User: An arginine on a target helix meets acidic and hydrophobic binder side chains at once. It belongs to a sigma-70 family RNA polymerase sigma factor from the Terrabacteria group, possibly a single domain of it.

The target sequence is: MNDAEYAQVVVMFEELASLPGGDARCERLRTQLIESCLPLTRHIALRYRGRGQAHEDLVQAASVGLVSAVNRFDLAKGKDFLAFAIPTMMGEVRKHFRDRGWD

The starting minibinder, of 72 residues, is: MTLKEKLSELAKKAFESGNKEEQEEIIDDMLELVIDYLLEEEGEFSYEALLDILYEYAGEPIMKLYKEFYGI

Backbone model:
């Protein structure tokens, strides 16, 4: 993700924070945020390749973490989404392996 | 070794490394260590606890390298 793409992510979080709860635009923004950050899930999955789990299952586990990160990220607590999102996605993948065993 | 000692040793290796690829691997190893610790101790991942541990033992310079590797 380049600097321009990340700046767009930050703007979308700022817009999301400005909307009242339950506004239909909130869900569209969350979807856009998830879509913009999908390459992160593949990056995480590649780190764990070849350890007995299918790539698609790893991407799916990382995607659970990404969705959680998008839903839980709070600009008031910090401005760096990646610092929050990366460990959140890694946590979901590592939990996936813990539940099924490591190679 | 304790979690604090393991993280302190890895942070030192990351700061002494002149290789970006090696630095990235060390940073990811630190994250995994804290994640596994929290999963074993609490049965689930707590991001807030992970942040507290990482900032105490790894600090802002490690977080800056992390941002660099993810294209910020």
């Amino acid at each position: 993700m380049n600097d321009a793409e990340y700046a767009q992510v930050v703007v979308m979080f700022e817009e999301l924070a400005s909307l009242p709860g339950g506004d239909a635009r909130c869900e569209r923004l969350r979807t856009q945020l998830i879509e913009s950050c999908l390459p992160l899930t593949r990056h995480i999955a590649l780190r764990y390749r070849g350890r007995g789990q299918a790539h698609e299952d790893l991407v799916q586990a990382a995607s659970v973490g990404l969705v959680s990160a998008v839903n839980r990220f709070d600009l008031a607590k910090g401005k760096d989404f990646l610092a929050f999102a990366i460990p959140t996605m890694m946590g979901e993948v590592r939990k996936h392996f813990r539940d099924r065993g490591w190679d | 070794m304790t979690l604090k000692e393991k993280l302190s040793e890895l942070a030192k290796k990351a700061f002494e490394s002149g290789n970006k690829e090696e630095q990235e691997e060390i940073i990811d190893d630190m994250l995994e260590l804290v994640i596994d610790y929290l999963l074993e101790e609490e049965g689930e991942f707590s991001y807030e606890a992970l942040l507290d541990i990482l900032y105490e033992y790894a600090g802002e310079p490690i977080m800056k390298l992390y941002k660099e590797f993810y294209g910020i």

How do they fit together?

Model: Every structure and outcome here is computed, not measured. That arginine is the target's Arg94, which joins its Arg47 in pairing with acids on the binder's second helix. Nearby, hydrophobic binder residues cover the target's Ala83, Pro87 and Met90. Each candidate makes replacements in the best binder design so far.

User: Is the interaction likely to be reinforced by serine in place of the binder's Glu48, a third-helix residue with no steady target contact?

Model: No, it is likely undermined. The candidate has no reliable predicted pose. Contacts don't explain this, though serine may support the helix less well.

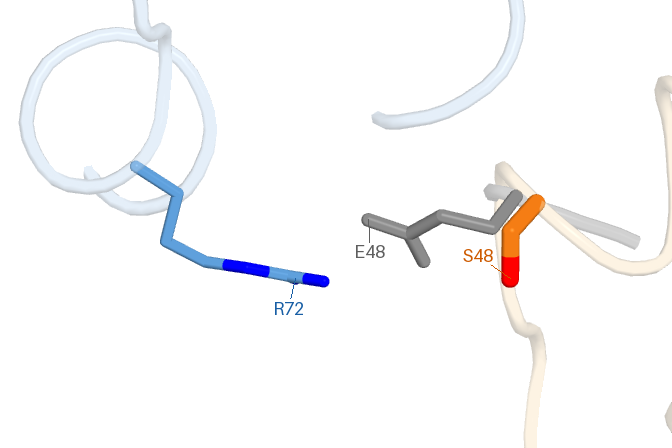
Serine in place of Glu48 near the target's Arg72, with the old side chain gray, the new one orange and target residues blue. Here and below, any dashes link polar atoms that lie close in one sampled model; the text follows the consensus of the predictions, so the two can differ.

User: The binder's Tyr47, in the same helix, lies against the target's Ala83, Phe84 and Pro87 and hydrogen-bonds to the Ala83 backbone. Which way does affinity move with phenylalanine there?

Model: It is predicted to stay about level. The ring keeps its packing without the hydrogen bond, so the hydroxyl seems dispensable. Tyrosine stays.

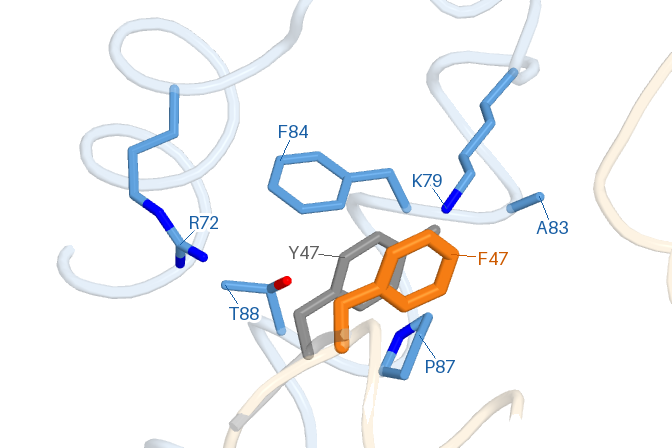
Phenylalanine in place of Tyr47, with the target's Ala83, Phe84 and Pro87.

User: In the second helix, Glu25 grazes the target's Arg47, while Leu39 rests on its Arg94 and Arg98, with a backbone hydrogen bond to the latter. Do leucine in place of Glu25 and tryptophan in place of Leu39 make a poorer binder?

Model: Yes, a far poorer one in the prediction, with no dependable pose. Tryptophan may crowd the arginines, or the lost acid may matter; the pair doesn't separate these.

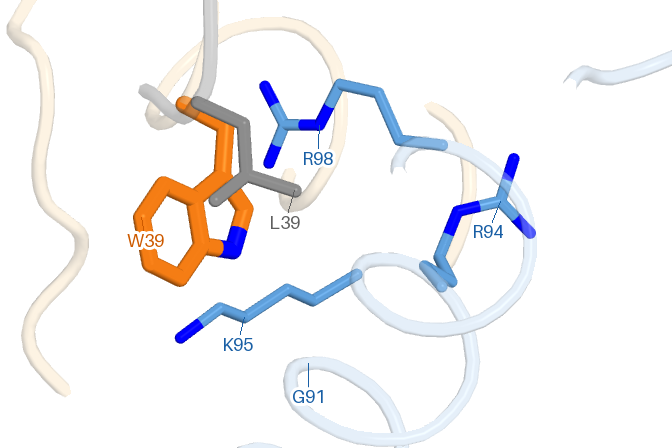
Tryptophan in place of Leu39, with the target's Arg94, Lys95 and Arg98.

User: The binder's Asp29 forms a salt bridge with the target's Arg47. Would lysine in its place strengthen the interaction?

Model: No, it is expected to weaken it, and the binder's placement becomes uncertain. A positive side chain facing arginine probably turns attraction into repulsion.

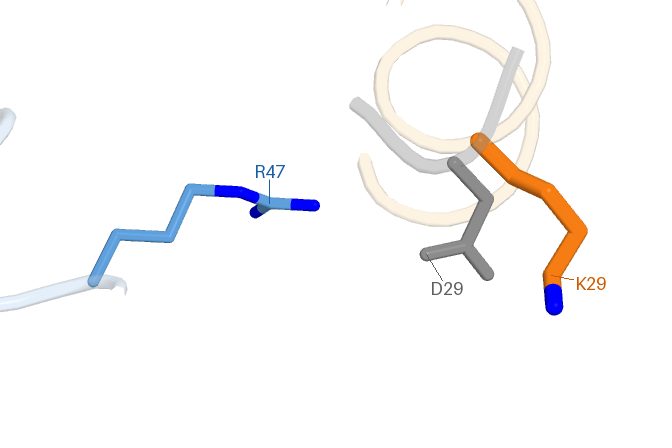
Lysine in place of Asp29, with the target's Arg47.

User: At the binder's tail, Ile72 leans on the target's Tyr6. Where does affinity go with valine instead?

Model: Essentially nowhere, by the prediction. Valine still reaches Tyr6, so isoleucine's extra carbon seems to add little. The replacement isn't kept.

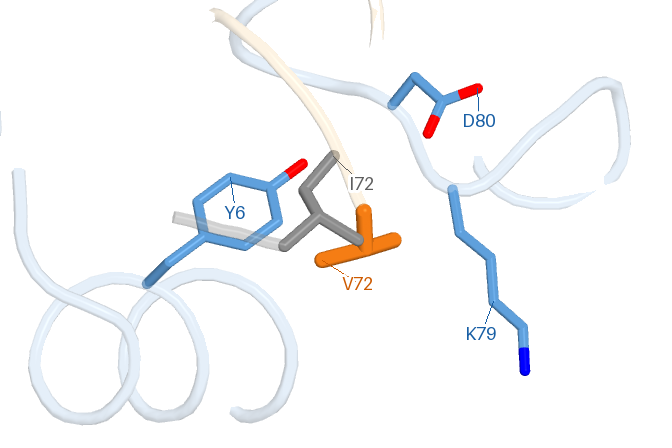
Valine in place of Ile72 near the target's Tyr6 and Asp80, with the old binder laid onto the new pose.

User: Phe45, in a binder loop, covers the target's Pro87 and Thr88. Is a candidate with isoleucine there a poorer binder?

Model: Yes, it is predicted to be poorer, and no clear pose emerges. A flat ring probably covers the proline better than a smaller, branched side chain.

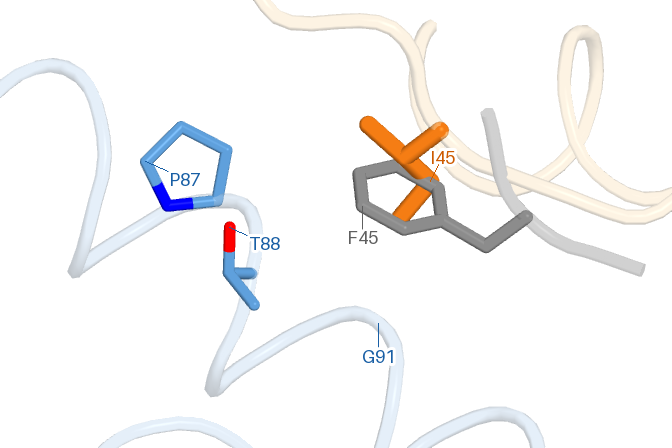
Isoleucine in place of Phe45, with the target's Pro87, Thr88 and Gly91.

User: Take serine in place of Asp52, a third-helix residue with no steady contact, and asparagine in place of Ile72, which touches the target's Tyr6. Is the interaction reinforced?

Model: Yes, likely reinforced, and this becomes the best design so far. Ser52 makes no steady contact either, while Asn72 forms a backbone hydrogen bond with the target's Asp80. A polar tail may suit that loop, but neither replacement can take the credit alone.

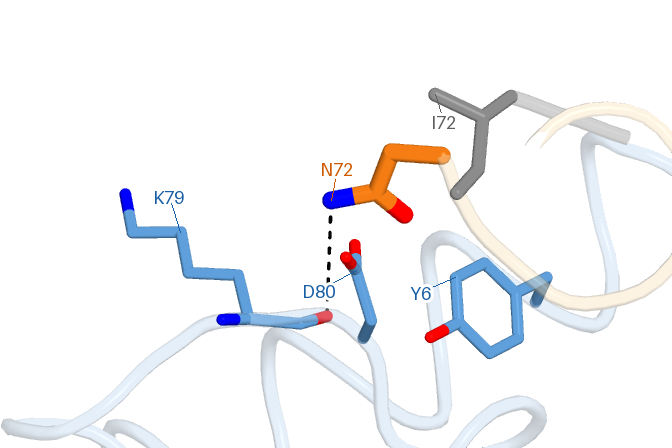
Asparagine in place of Ile72 near the target's Tyr6 and Asp80, with the old binder laid onto the new pose.

User: The binder's Glu32 forms salt bridges with the target's Arg47 and Arg94, hydrogen-bonds to its Tyr48, and packs against Tyr48, Met90 and Arg94. Which direction does affinity take with isoleucine there?

Model: Sharply downward, in the prediction. Ile32 keeps only the packing on Tyr48, although the binder's Asn72 now touches the target's Tyr6. A hydrocarbon between the arginines presumably leaves their charges without a partner.

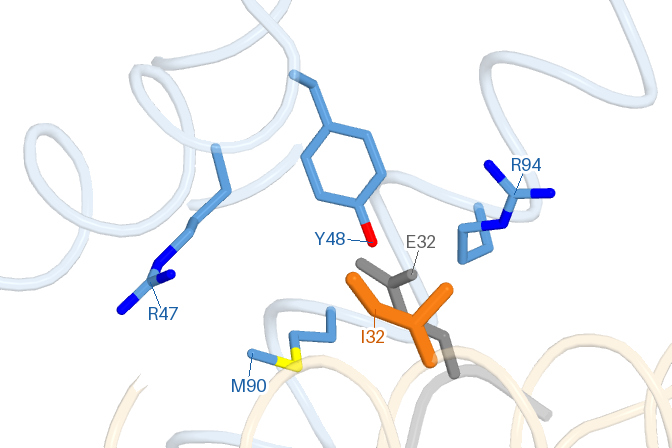
Isoleucine in place of Glu32, with the target's Arg47, Tyr48, Met90 and Arg94.

User: Phe45 now covers the target's Pro87, Thr88 and Gly91, and the binder's Leu50 brushes Pro87. Do valine in place of Phe45 and alanine in place of Leu50 give a poorer binder?

Model: Yes, the modelled binding is weaker. Val45 only skims Pro87 and Gly91, and Ala50 has no steady contact. The binder's Leu39 picks up the target's Arg94, but Ile35 loses Gly91 and Tyr47 loses Pro87. Shrinking both side chains probably loosens this patch.

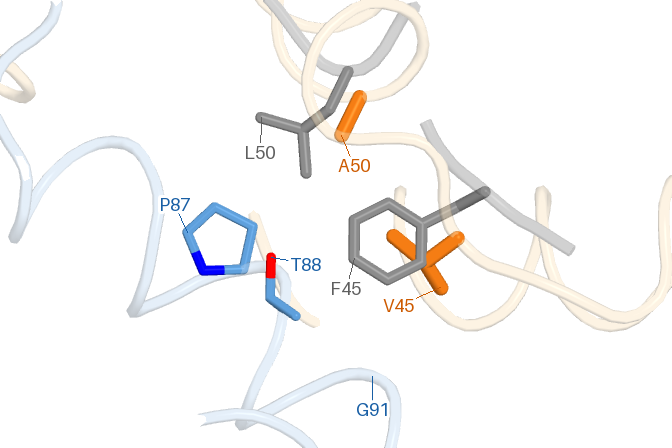
Valine in place of Phe45 and alanine in place of Leu50, with the target's Pro87, Thr88 and Gly91.

User: In the second helix, Ile35 sits against the target's Pro87, Met90, Gly91 and Arg94, and Glu40 just reaches its Arg98. Do leucine in place of Ile35 and isoleucine in place of Glu40 reinforce the interaction?

Model: No, it is likely badly undermined, with no trustworthy pose. Leucine's different branching may fit poorly, though the change at position 40 could also be responsible.

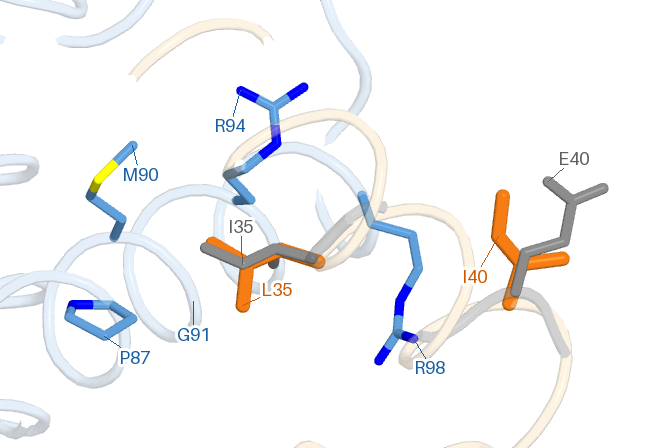
Leucine in place of Ile35 and isoleucine in place of Glu40, with the target's Pro87, Met90, Arg94 and Arg98.

User: How does affinity move with alanine in place of Glu32, which bridges the target's Arg47 and Arg94, and lysine in place of Glu40, at the edge of its Arg98?

Model: Downward, as computed. Ala32 merely touches Arg94, and Lys40 still grazes Arg98. The missing salt bridges are the likelier cause, though lysine's share is unknown.

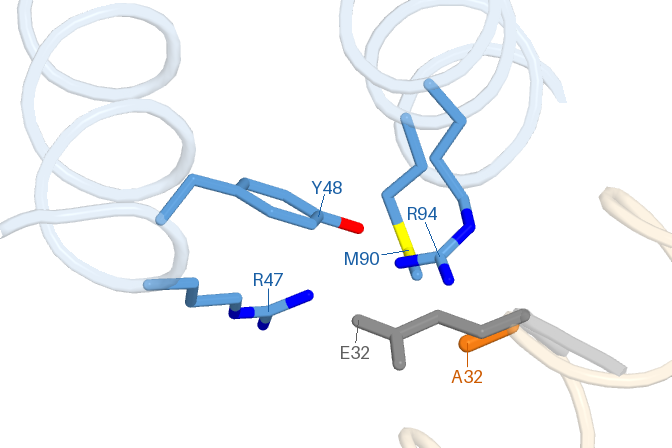
Alanine in place of Glu32, with the target's Arg47, Tyr48, Met90 and Arg94.

User: And with aspartate alone in place of Glu32, amid the target's Arg47, Tyr48, Met90 and Arg94, is the candidate a poorer binder?

Model: No, it is predicted to be a far better one, and is now the best design so far. Asp32 keeps the salt bridges and the hydrogen bond to Tyr48, giving up Met90. The binder's Asp28 adds a backbone hydrogen bond with the target's Arg47, and Leu39 packs against Arg94. The shorter acid may let the helix settle closer while still pairing the charges.

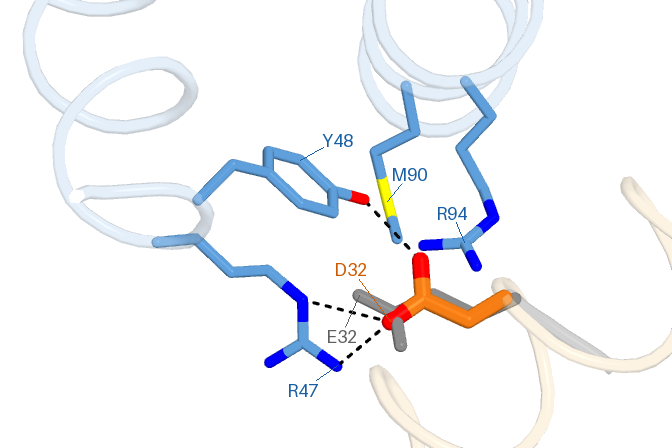
Aspartate in place of Glu32, with the target's Arg47, Tyr48, Met90 and Arg94.

User: Consider glutamate in place of Asp32, between those arginines, with leucine in place of Phe45, on the target's Pro87 and Thr88. Is the interaction reinforced?

Model: No, likely undermined. Glu32 regains the target's Met90 and the binder's Tyr70 reaches Leu82, but the contacts just gained by Asp28 and Leu39 disappear. Leu45 only brushes the target's Arg72, Pro87, Thr88 and Gly91. The longer acid could explain the decline by itself, so leucine's effect is unclear.

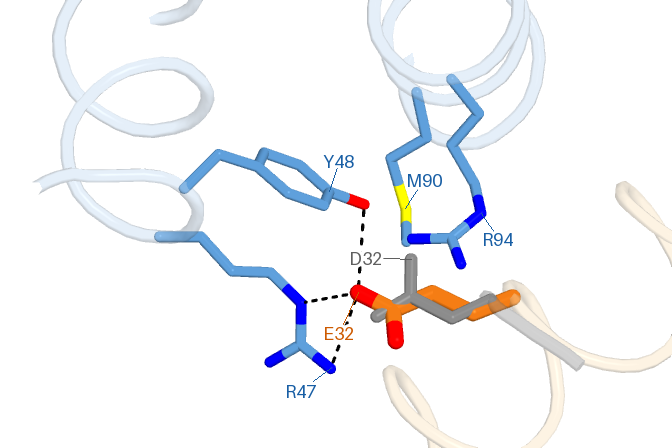
Glutamate in place of Asp32, with the target's Arg47, Tyr48, Met90 and Arg94.

User: Leu39 lies along the target's Arg94, Lys95 and Arg98. Tyr70, in the binder's fourth helix, packs against the target's Ala83 and Ile86, with a hydrogen bond between its backbone and Ala83's. Where does affinity go with aspartate in place of Leu39 and phenylalanine in place of Tyr70?

Model: Steeply down in the prediction, and the pose is unresolved. Although those neighbours of Leu39 are positive, their long hydrocarbon stems may favor leucine over a short acid. The lost tyrosine hydroxyl could contribute too.

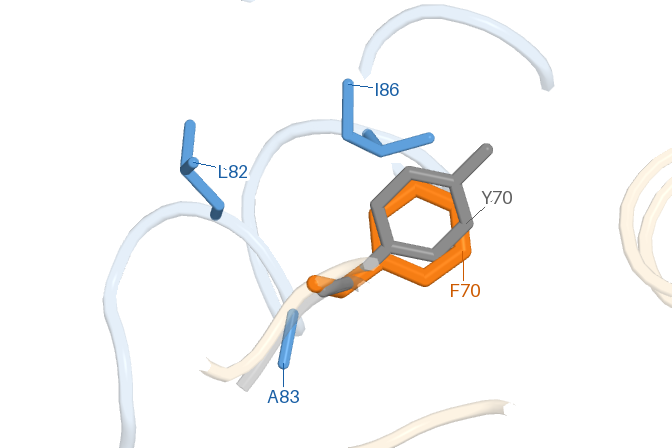
Phenylalanine in place of Tyr70 near the target's Leu82, Ala83 and Ile86, with the variant laid onto the earlier design's pose.

User: Ser8 and Glu16, in the binder's first helix, have no steady target contact. Do glutamine in place of Ser8 and alanine in place of Glu16 make a poorer binder?

Model: No, a roughly equivalent one is predicted. Both stay off the interface, which probably explains it, though the binder's Asn72 gains a hydrogen bond to the target's Asp80. Neither is kept.

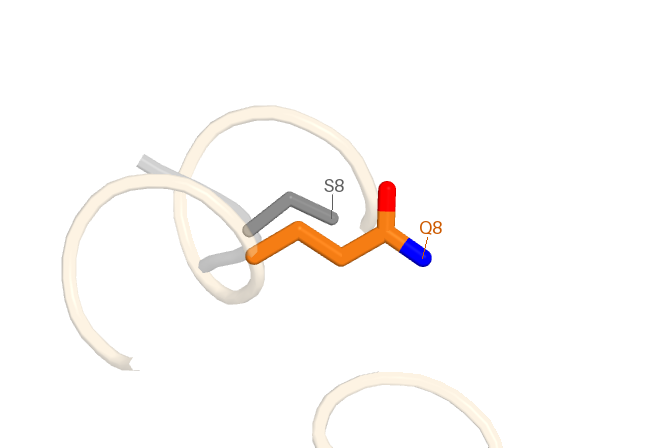
Glutamine in place of Ser8, with no target residue close enough to be drawn.

User: The binder's Asp36 packs against the target's Arg94 and forms a salt bridge with it. Tyr66, in the fourth helix, rests on the target's Ala83 and hydrogen-bonds to its backbone. Do threonine in place of Asp36 and valine in place of Tyr66 strengthen the interaction?

Model: No, it is expected to weaken greatly, with no settled pose. Losing the charge or the ring could each be responsible, and both new residues are also less suited to helices.

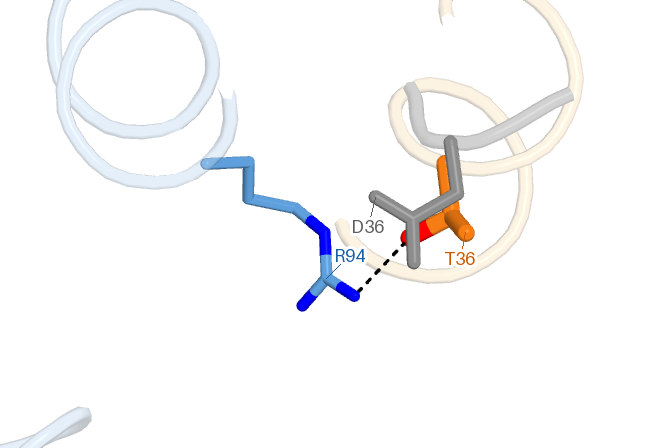
Threonine in place of Asp36, with the target's Arg94.

User: Which way does affinity move with lysine in place of Glu25, just touching the target's Arg47, and tyrosine in place of Ile35, over its Pro87, Met90, Gly91 and Arg94?

Model: Far downward, as modelled, without a credible pose. Tyrosine may be too large for that snug spot, and lysine may repel Arg47; their effects can't be separated.

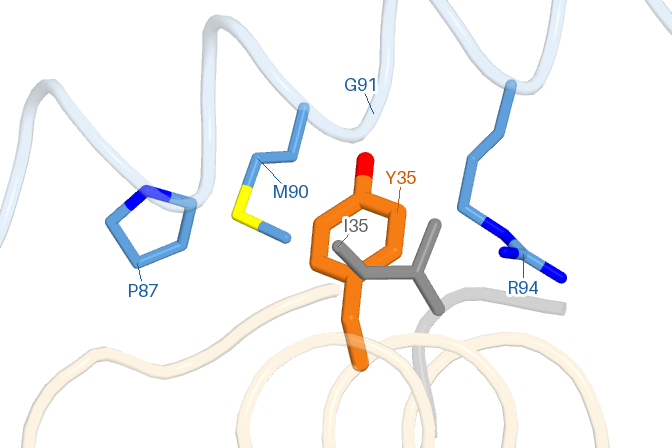
Tyrosine in place of Ile35, with the target's Pro87, Met90, Gly91 and Arg94.

User: Glu24 in the second helix and Lys67 in the fourth make no steady target contact. With lysine in place of Glu24 and tyrosine in place of Lys67, is the candidate a poorer binder?

Model: No, it is predicted to bind better, and becomes the best design so far. Lys24 stays off the interface, while Tyr67 settles against the target's Ala83. The added aromatic cover is a plausible reason, though it isn't isolated.

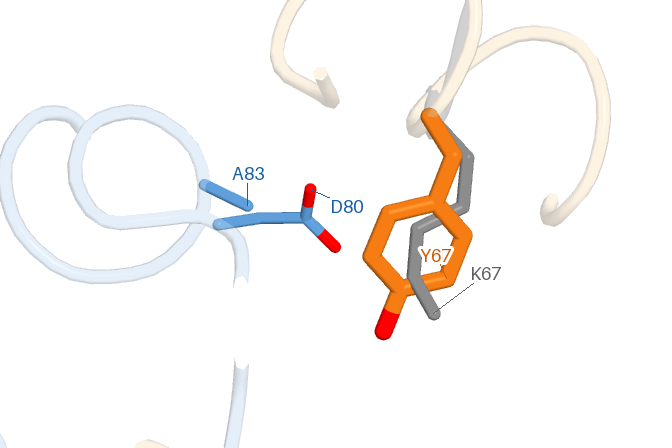
Tyrosine in place of Lys67, with the target's Asp80 and Ala83.

User: Take asparagine in place of Asp29, salt-bridged to the target's Arg47, and phenylalanine in place of the binder's Tyr47, which covers the target's Ala83, Phe84 and Pro87 and bonds to the Ala83 backbone. Is the interaction reinforced?

Model: No, likely left about as is, so neither is kept. Asn29 hydrogen-bonds to Arg47, Phe47 retains the packing without the hydrogen bond, and the binder's Tyr67 also reaches the target's Asp80. Position 29 apparently accepts a neutral polar residue, unlike positive lysine.

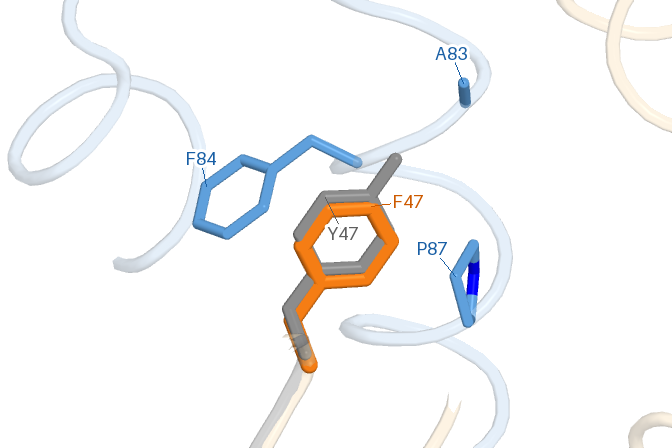
Phenylalanine in place of Tyr47, with the target's Ala83, Phe84 and Pro87.

User: Which design is best overall?

Model: The one carrying Lys24, Asp32, Ser52, Tyr67 and Asn72. It has a confidently modelled interface and is predicted to bind far better than the start.

Its sequence is: MTLKEKLSELAKKAFESGNKEEQKEIIDDMLDLVIDYLLEEEGEFSYEALLSILYEYAGEPIMKLYYEFYGN

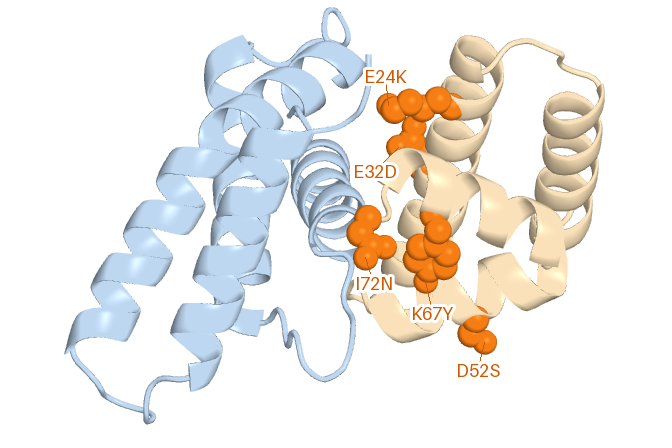
The whole final complex, with the target pale blue, the binder pale orange and side chains that differ from the start as orange spheres.

User: What does this target want from a binder?

Model: The predictions most clearly favor a short acid at binder position 32, between the target's Arg47 and Arg94 and hydrogen-bonded to its Tyr48. Acids at binder positions 25, 28, 29 and 36 surround it, although asparagine appears to serve at 29.

They also favor aromatic cover over the target's surface from Ala83 to Thr88, supplied by the binder's Phe45, either tyrosine or phenylalanine at 47, and tyrosines at 66, 67 and 70. The support for those last tyrosines, for a polar tail, and for keeping the binder's hydrophobic Ile35 and Leu39 against the target helix bearing Arg94 comes from paired replacements, so it is less certain.

The predictions argue against a hydrophobic residue at 32, a positive charge at 29, a smaller branched side chain at 45 and, more tentatively, bulky rings at 35 or 39. Even positions without steady contacts deserve care, as serine in place of the binder's Glu48 suggests.